# Eighteen Side-Chain Swaps Aside: What Suits Arsenate Reductase?

The target was arsenate reductase.

Target sequence: MTAITIYHNPACGTSRNTLALIRNSGTEPTVILYLETPPSRDELKKLITDMGISVRALLRKNTEPYEQLGLAEDRFSDDELLDAMLAHPILINRPVVVTPLGTKLCRPSEVVLDILPDPQKGAFTKEDGEQVTDEHGNRISR

Starting minibinder sequence: QKLTPELLEKMKQRLKYFILKSIKNGLSKHELSFDYLFDDVLDNFHAYAGVGLDLEEELKARKELKKFYDEKMAKQ

Modelled complex:
Amino acid sequence: MTAITIYHNPACGTSRNTLALIRNSGTEPTVILYLETPPSRDELKKLITDMGISVRALLRKNTEPYEQLGLAEDRFSDDELLDAMLAHPILINRPVVVTPLGTKLCRPSEVVLDILPDPQKGAFTKEDGEQVTDEHGNRISR
Amino acid sequence: QKLTPELLEKMKQRLKYFILKSIKNGLSKHELSFDYLFDDVLDNFHAYAGVGLDLEEELKARKELKKFYDEKMAKQ
């Protein structure tokens, strides 16, 4: 069994399309609804390290806490930004996917294809009609 | 949840706000993309109705907001 975890927001189309891409590879992932069950501080730090991004790069900027807390200002330590995300999980960008091949922020959804161990089982079309893979499971040229 | 004309107009105004704010703050082309901003607009309006739009209504909103976005970006 391939161990795949998605930190999922079902209200987000990108998160839903990413989940569907994982399932179209034949794997049912562990789904973490991070707005209800946020990661621990250590889990969040590990995710960021494994993604190879800065703490700030994971922040959602078009959110109420980002504006109200003034997080755009260049005066917050990484620890303070982590504290903000833990206090306000809506600040955590999504979806984050963990597989045996890596950890990625999958925006756009098809980024997940870079870390899926198994190929797509066939054609995949996003909810809005954008086709991602052909009937053989091969990526459509972008 | 149904996409009313009132809700659609509120979503357009929120999208406009996000476009202008993102341009002012020098956000990347990726962060200014329609797909990126539409996800944010949806999240910000979940509280208006208490629940989100069903998928059919969401896709209607997406189509209408894409037209609006394209018009705004053509003028930039």

Every structure and outcome here was computed rather than measured, each effect coming from a comparison of predicted interfaces.

## 1. L42M

We began on the binder's helix 2 with L42M, where leucine only grazed the target's A11. Predicted affinity increased relative to the start, and this variant became the working design. Methionine also just grazed A11, but the binder's D43 now rested against target R60. The benefit may have been indirect, since methionine's own contacts did not explain it.

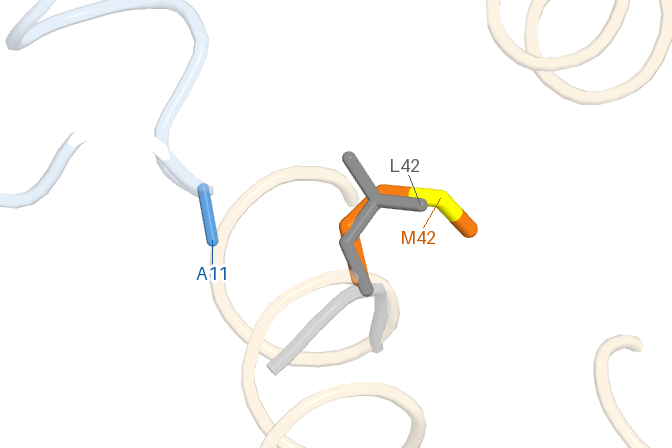
L42M beside target A11, with the old side chain in gray, the new one in orange and target residues in blue. Dashes in these pictures mark polar contacts in a single prediction; the text counts only contacts that most of the models share.

## 2. E58W

On helix 3, E58W replaced a glutamate that formed a salt bridge with target R16 but lay near the like-charged E127. The modelled affinity trailed that of the working design. Tryptophan merely brushed target A11, G13 and R16. Despite added packing between binder R62 and target D128, the lost charge pair probably mattered more.

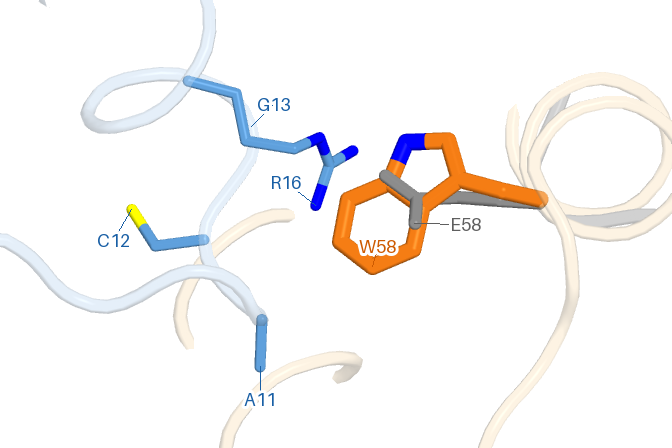
E58W with target A11, C12, G13 and R16.

## 3. E31W

Next came E31W, in the loop before helix 2, where glutamate paired with target K61. The prediction was for much looser binding than the working design's. The variant could not be placed reliably on the target, leaving no new contacts to inspect. Plausibly, a bulky neutral ring was a poor substitute for the salt bridge.

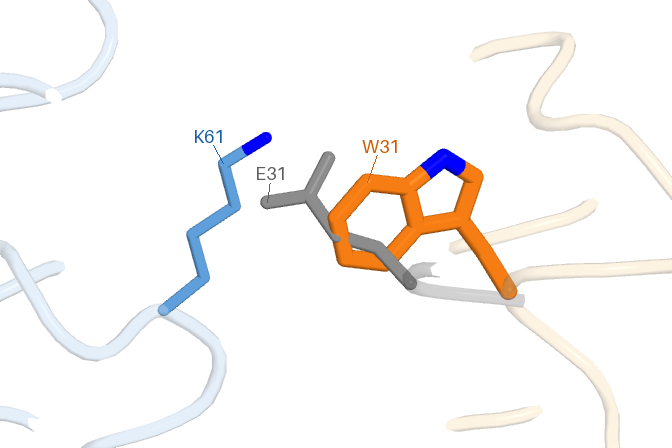
E31W with target K61.

## 4. D39Y

D39Y changed a helix 2 aspartate that lay against target C12, hydrogen-bonded to T14 and formed a salt bridge with R107. If tested, it was expected to come out far behind the working design. No dependable arrangement of the complex emerged. Tyrosine removed the charge and was probably too large for this polar site.

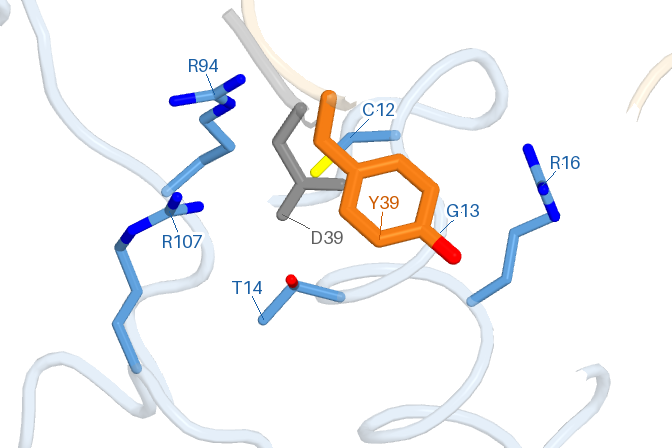
D39Y among target C12, G13, T14, R94 and R107.

## 5. K21E

On helix 1, K21E reversed the charge of a lysine paired with target E67. Computed affinity fell sharply relative to the working design. The glutamate found no lasting partner, although binder H30 gained packing against target R107. Turning an attraction to E67 into a likely repulsion would account for the loss.

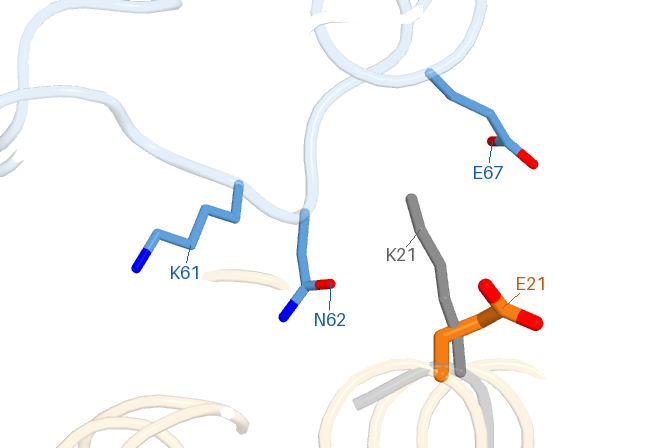
K21E with target K61, N62 and E67.

## 6. D43T

Back on helix 2, D43T replaced an aspartate that hydrogen-bonded to target N9, leaned on R60 and made salt bridges with R60 and R94. The predicted affinity trailed the working design's by a wide margin. Threonine packed against target A11 and C12 and hydrogen-bonded to R60. Its neutral hydroxyl may have earned too little there to repay the cost of shedding water.

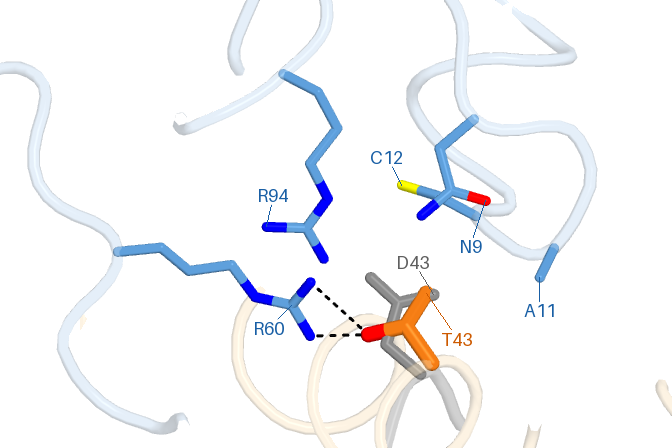
D43T among target N9, A11, C12, R60 and R94.

## 7. D43W

D43W exchanged that same aspartate, with its links to target N9, R60 and R94, for tryptophan. This binder was modelled as much looser than the working design. Its position on the target remained uncertain, perhaps because the site could not hold so large a ring.

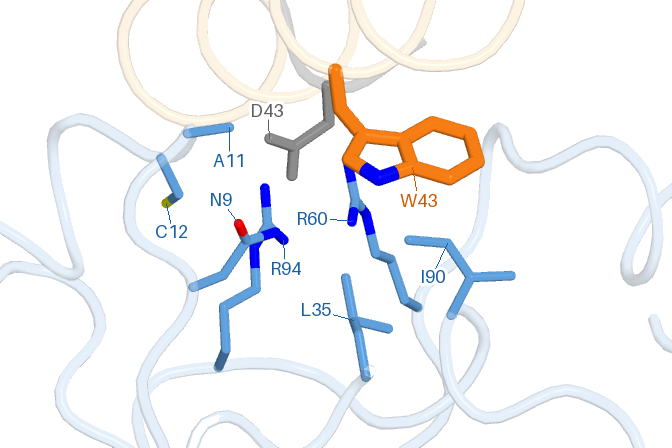
D43W among target N9, A11, C12, L35, R60, I90 and R94.

## 8. H46Q

One turn along helix 2, H46Q altered a histidine resting on target A11. In a test, it was expected to finish about level with the working design. Glutamine kept that contact, while binder H30 and R62 gained packing on target R107 and D128, respectively. Touching A11 apparently required no ring, but without a clear gain, histidine stayed.

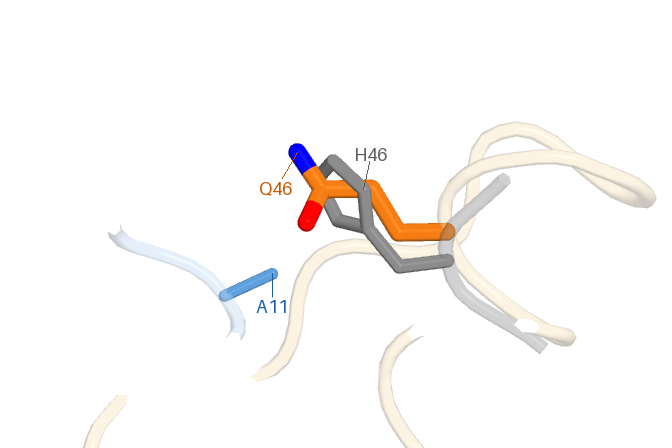
H46Q with target A11.

## 9. Y36F

Y36F removed the hydroxyl from a helix 2 tyrosine that hydrogen-bonded to target N93 and lay against R107. Predicted affinity dropped steeply relative to the working design. Phenylalanine packed against target R107 and P108, and binder D39 gained a hydrogen bond to the backbone of target G13. With ring packing preserved, the missing bond to N93 was the likeliest cause.

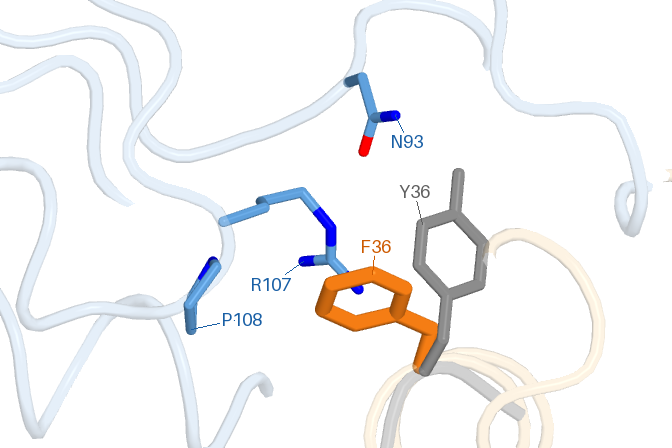
Y36F with target N93, R107 and P108.

## 10. A47Y

A47Y enlarged a helix 2 alanine that scarcely reached target I90. The computed affinity far exceeded that of the working design, and the mutation was carried forward alongside L42M. Tyrosine settled against target L35 and I90. Binder Y48 gained a hydrogen bond to the backbone of target E64, while binder D43 lost its packing on target R60. The ring probably covered a hydrophobic patch that alanine had left open.

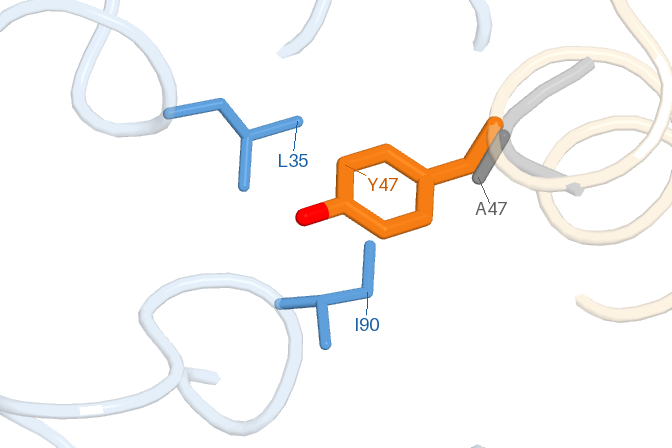
A47Y with target L35 and I90.

## 11. D40W

D40W replaced a helix 2 aspartate that made salt bridges with target R60 and R94, and both touched and hydrogen-bonded to N62. Binding was predicted to be far looser than for the working design. No trustworthy bound structure resulted. Presumably tryptophan crowded the site while depriving the arginines of a countercharge.

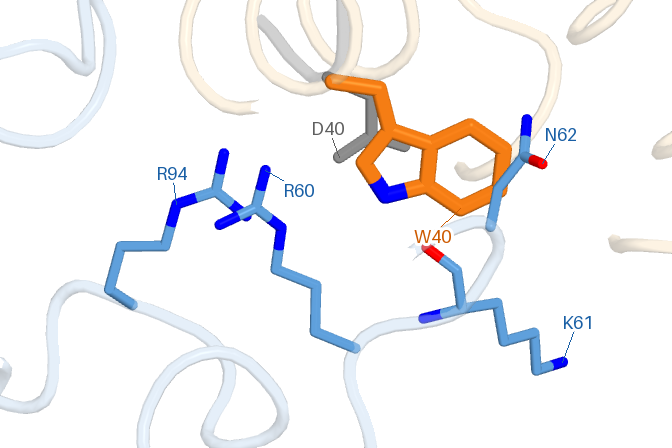
D40W among target R60, K61, N62 and R94.

## 12. D43V

With D43V we returned to the helix 2 aspartate that bonded to target N9 and paired with R60 and R94. If tested, this variant was expected to come out ahead of the working design, so it was kept. Valine nestled against target A11 and C12, and binder N44 gained hydrogen bonds to target R60 and the backbone of N62.

Why did valine differ from the similarly shaped threonine? A methyl in place of the hydroxyl may have allowed packing without burying a polar group. But threonine had been tried before A47Y, so the comparison was not a clean one.

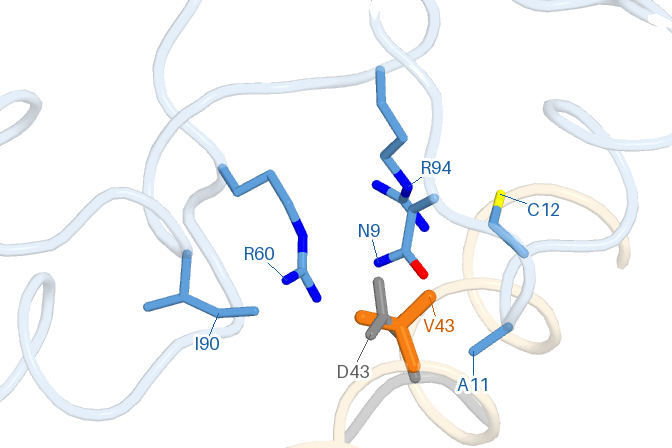
D43V among target N9, A11, C12, R60, I90 and R94.

## 13. V43S

V43S then swapped that valine, seated against target A11 and C12, for serine. Modelled affinity decreased greatly relative to the working design. Serine hydrogen-bonded to target R60 and R94, but valine's packing vanished, as did that of binder H30 on target R107. As with threonine, a hydroxyl seemed a poor bargain here.

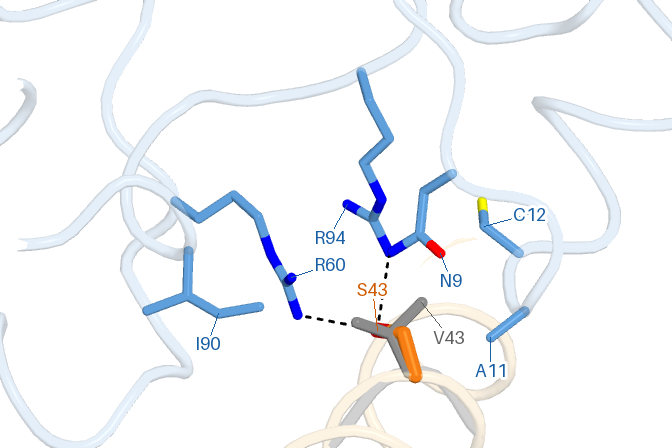
V43S among target N9, A11, C12, R60, I90 and R94.

## 14. M42W

Next door, M42W replaced the methionine that skimmed target A11. The predicted affinity fell far short of the working design's. Tryptophan likewise hardly touched A11. Binder D39 gained hydrogen bonds, but binder V43 lost its packing on A11, and binder Y48 its bond to target E64. The added bulk may have shifted how the helix sat.

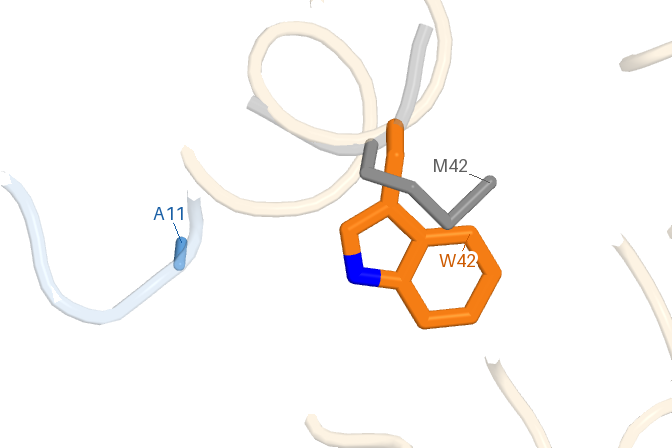
M42W with target A11.

## 15. R62K

On helix 3, R62K changed an arginine that both packed against target D128 and formed a salt bridge with it. Predicted binding was roughly on par with the working design, which retained arginine. Lysine kept the salt bridge without the packing, suggesting that positive charge was what counted.

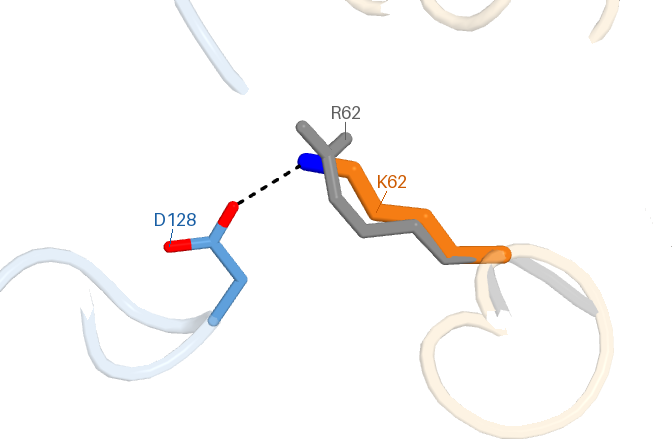
R62K with target D128.

## 16. S22Y

S22Y put a ring on helix 1, where serine made only glancing contact with target N62. Put to a test, it was expected to fall behind the working design. Tyrosine found no stable contact. Binder E31 gained packing on target K61, but binder H30 lost its hydrogen bond to the backbone of target R107. The ring may have disturbed the binder's loop.

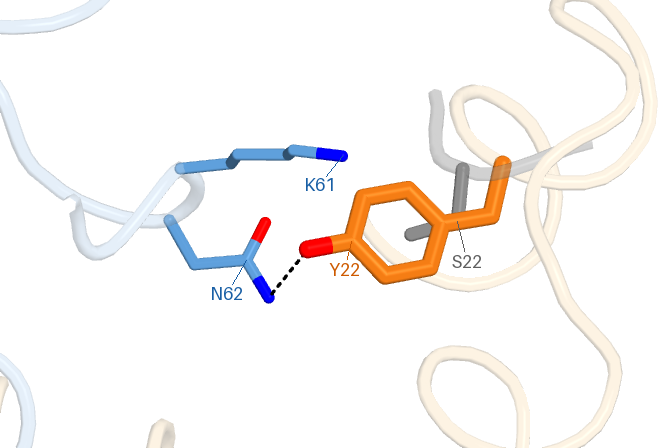
S22Y with target K61 and N62.

## 17. D39L

D39L replaced the helix 2 aspartate that touched target C12, hydrogen-bonded to T14 and the G13 backbone, and paired with R107. Computed affinity plunged relative to the working design. As with tyrosine here, no reliable placement emerged. Since leucine is much nearer aspartate's size, the missing carboxylate looked like the common cause.

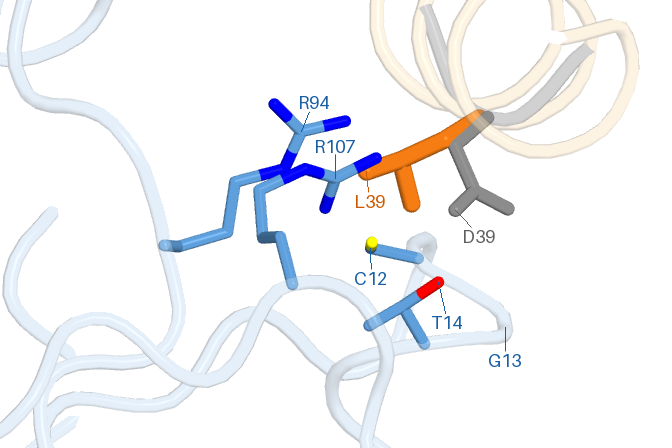
D39L laid onto the earlier design's pose, with target C12, G13, T14, R94 and R107.

## 18. Y48M

Y48M changed a helix 2 tyrosine that lay against target E64 and hydrogen-bonded to its backbone. The predicted affinity trailed that of the working design. Methionine hardly reached E64. Binder Y47 gained a hydrogen bond to target N9, but binder N44 lost its bonds to target R60 and N62. Tyrosine had probably helped hold this end of the helix in place.

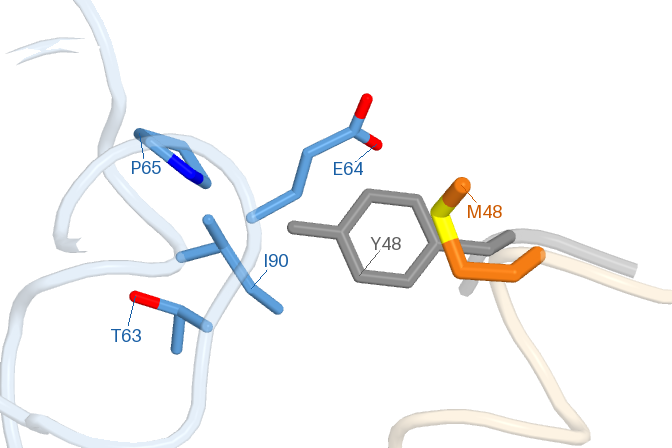
Y48M with target T63, E64, P65 and I90.

## What the predictions favored

The best design carried L42M, D43V and A47Y. Its modelled interface was confident, and it was predicted to bind far better than the start.

Final sequence: QKLTPELLEKMKQRLKYFILKSIKNGLSKHELSFDYLFDDVMVNFHYYAGVGLDLEEELKARKELKKFYDEKMAKQ

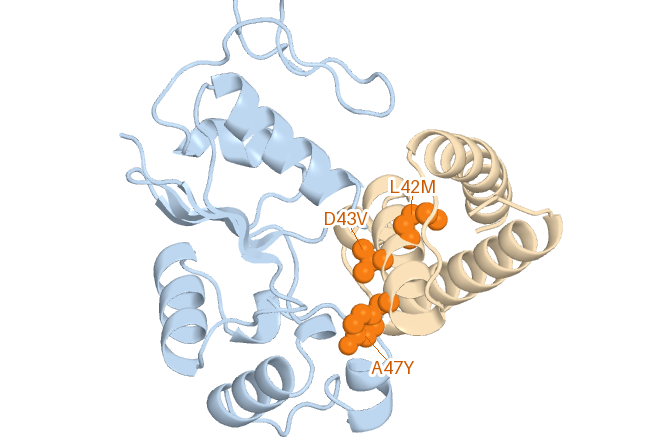
The final complex, with the target in pale blue, the binder in pale orange and the L42M, D43V and A47Y side chains as orange spheres.

So what did this target want? Binder helix 2 carried most of the interface. The predictions favored aspartates at 39 and 40, facing target R107, R60 and R94, and tyrosines at 36 and 48, able both to pack and to hydrogen-bond. They also favored a large ring at 47 over target L35 and I90, a compact nonpolar residue at 43 against target A11 and C12, and methionine at 42.

Around that core, they favored complementary charges: positive at binder 21 and 62, negative at 31 and 58. Lysine at 62 and glutamine at 46 were tolerated. The changes to avoid, by these predictions, were charge reversal at 21, loss of the carboxylate at 39 or the hydroxyl at 36, serine or threonine at 43, tyrosine at 22, methionine at 48, and tryptophan at 31, 40, 42, 43 or 58.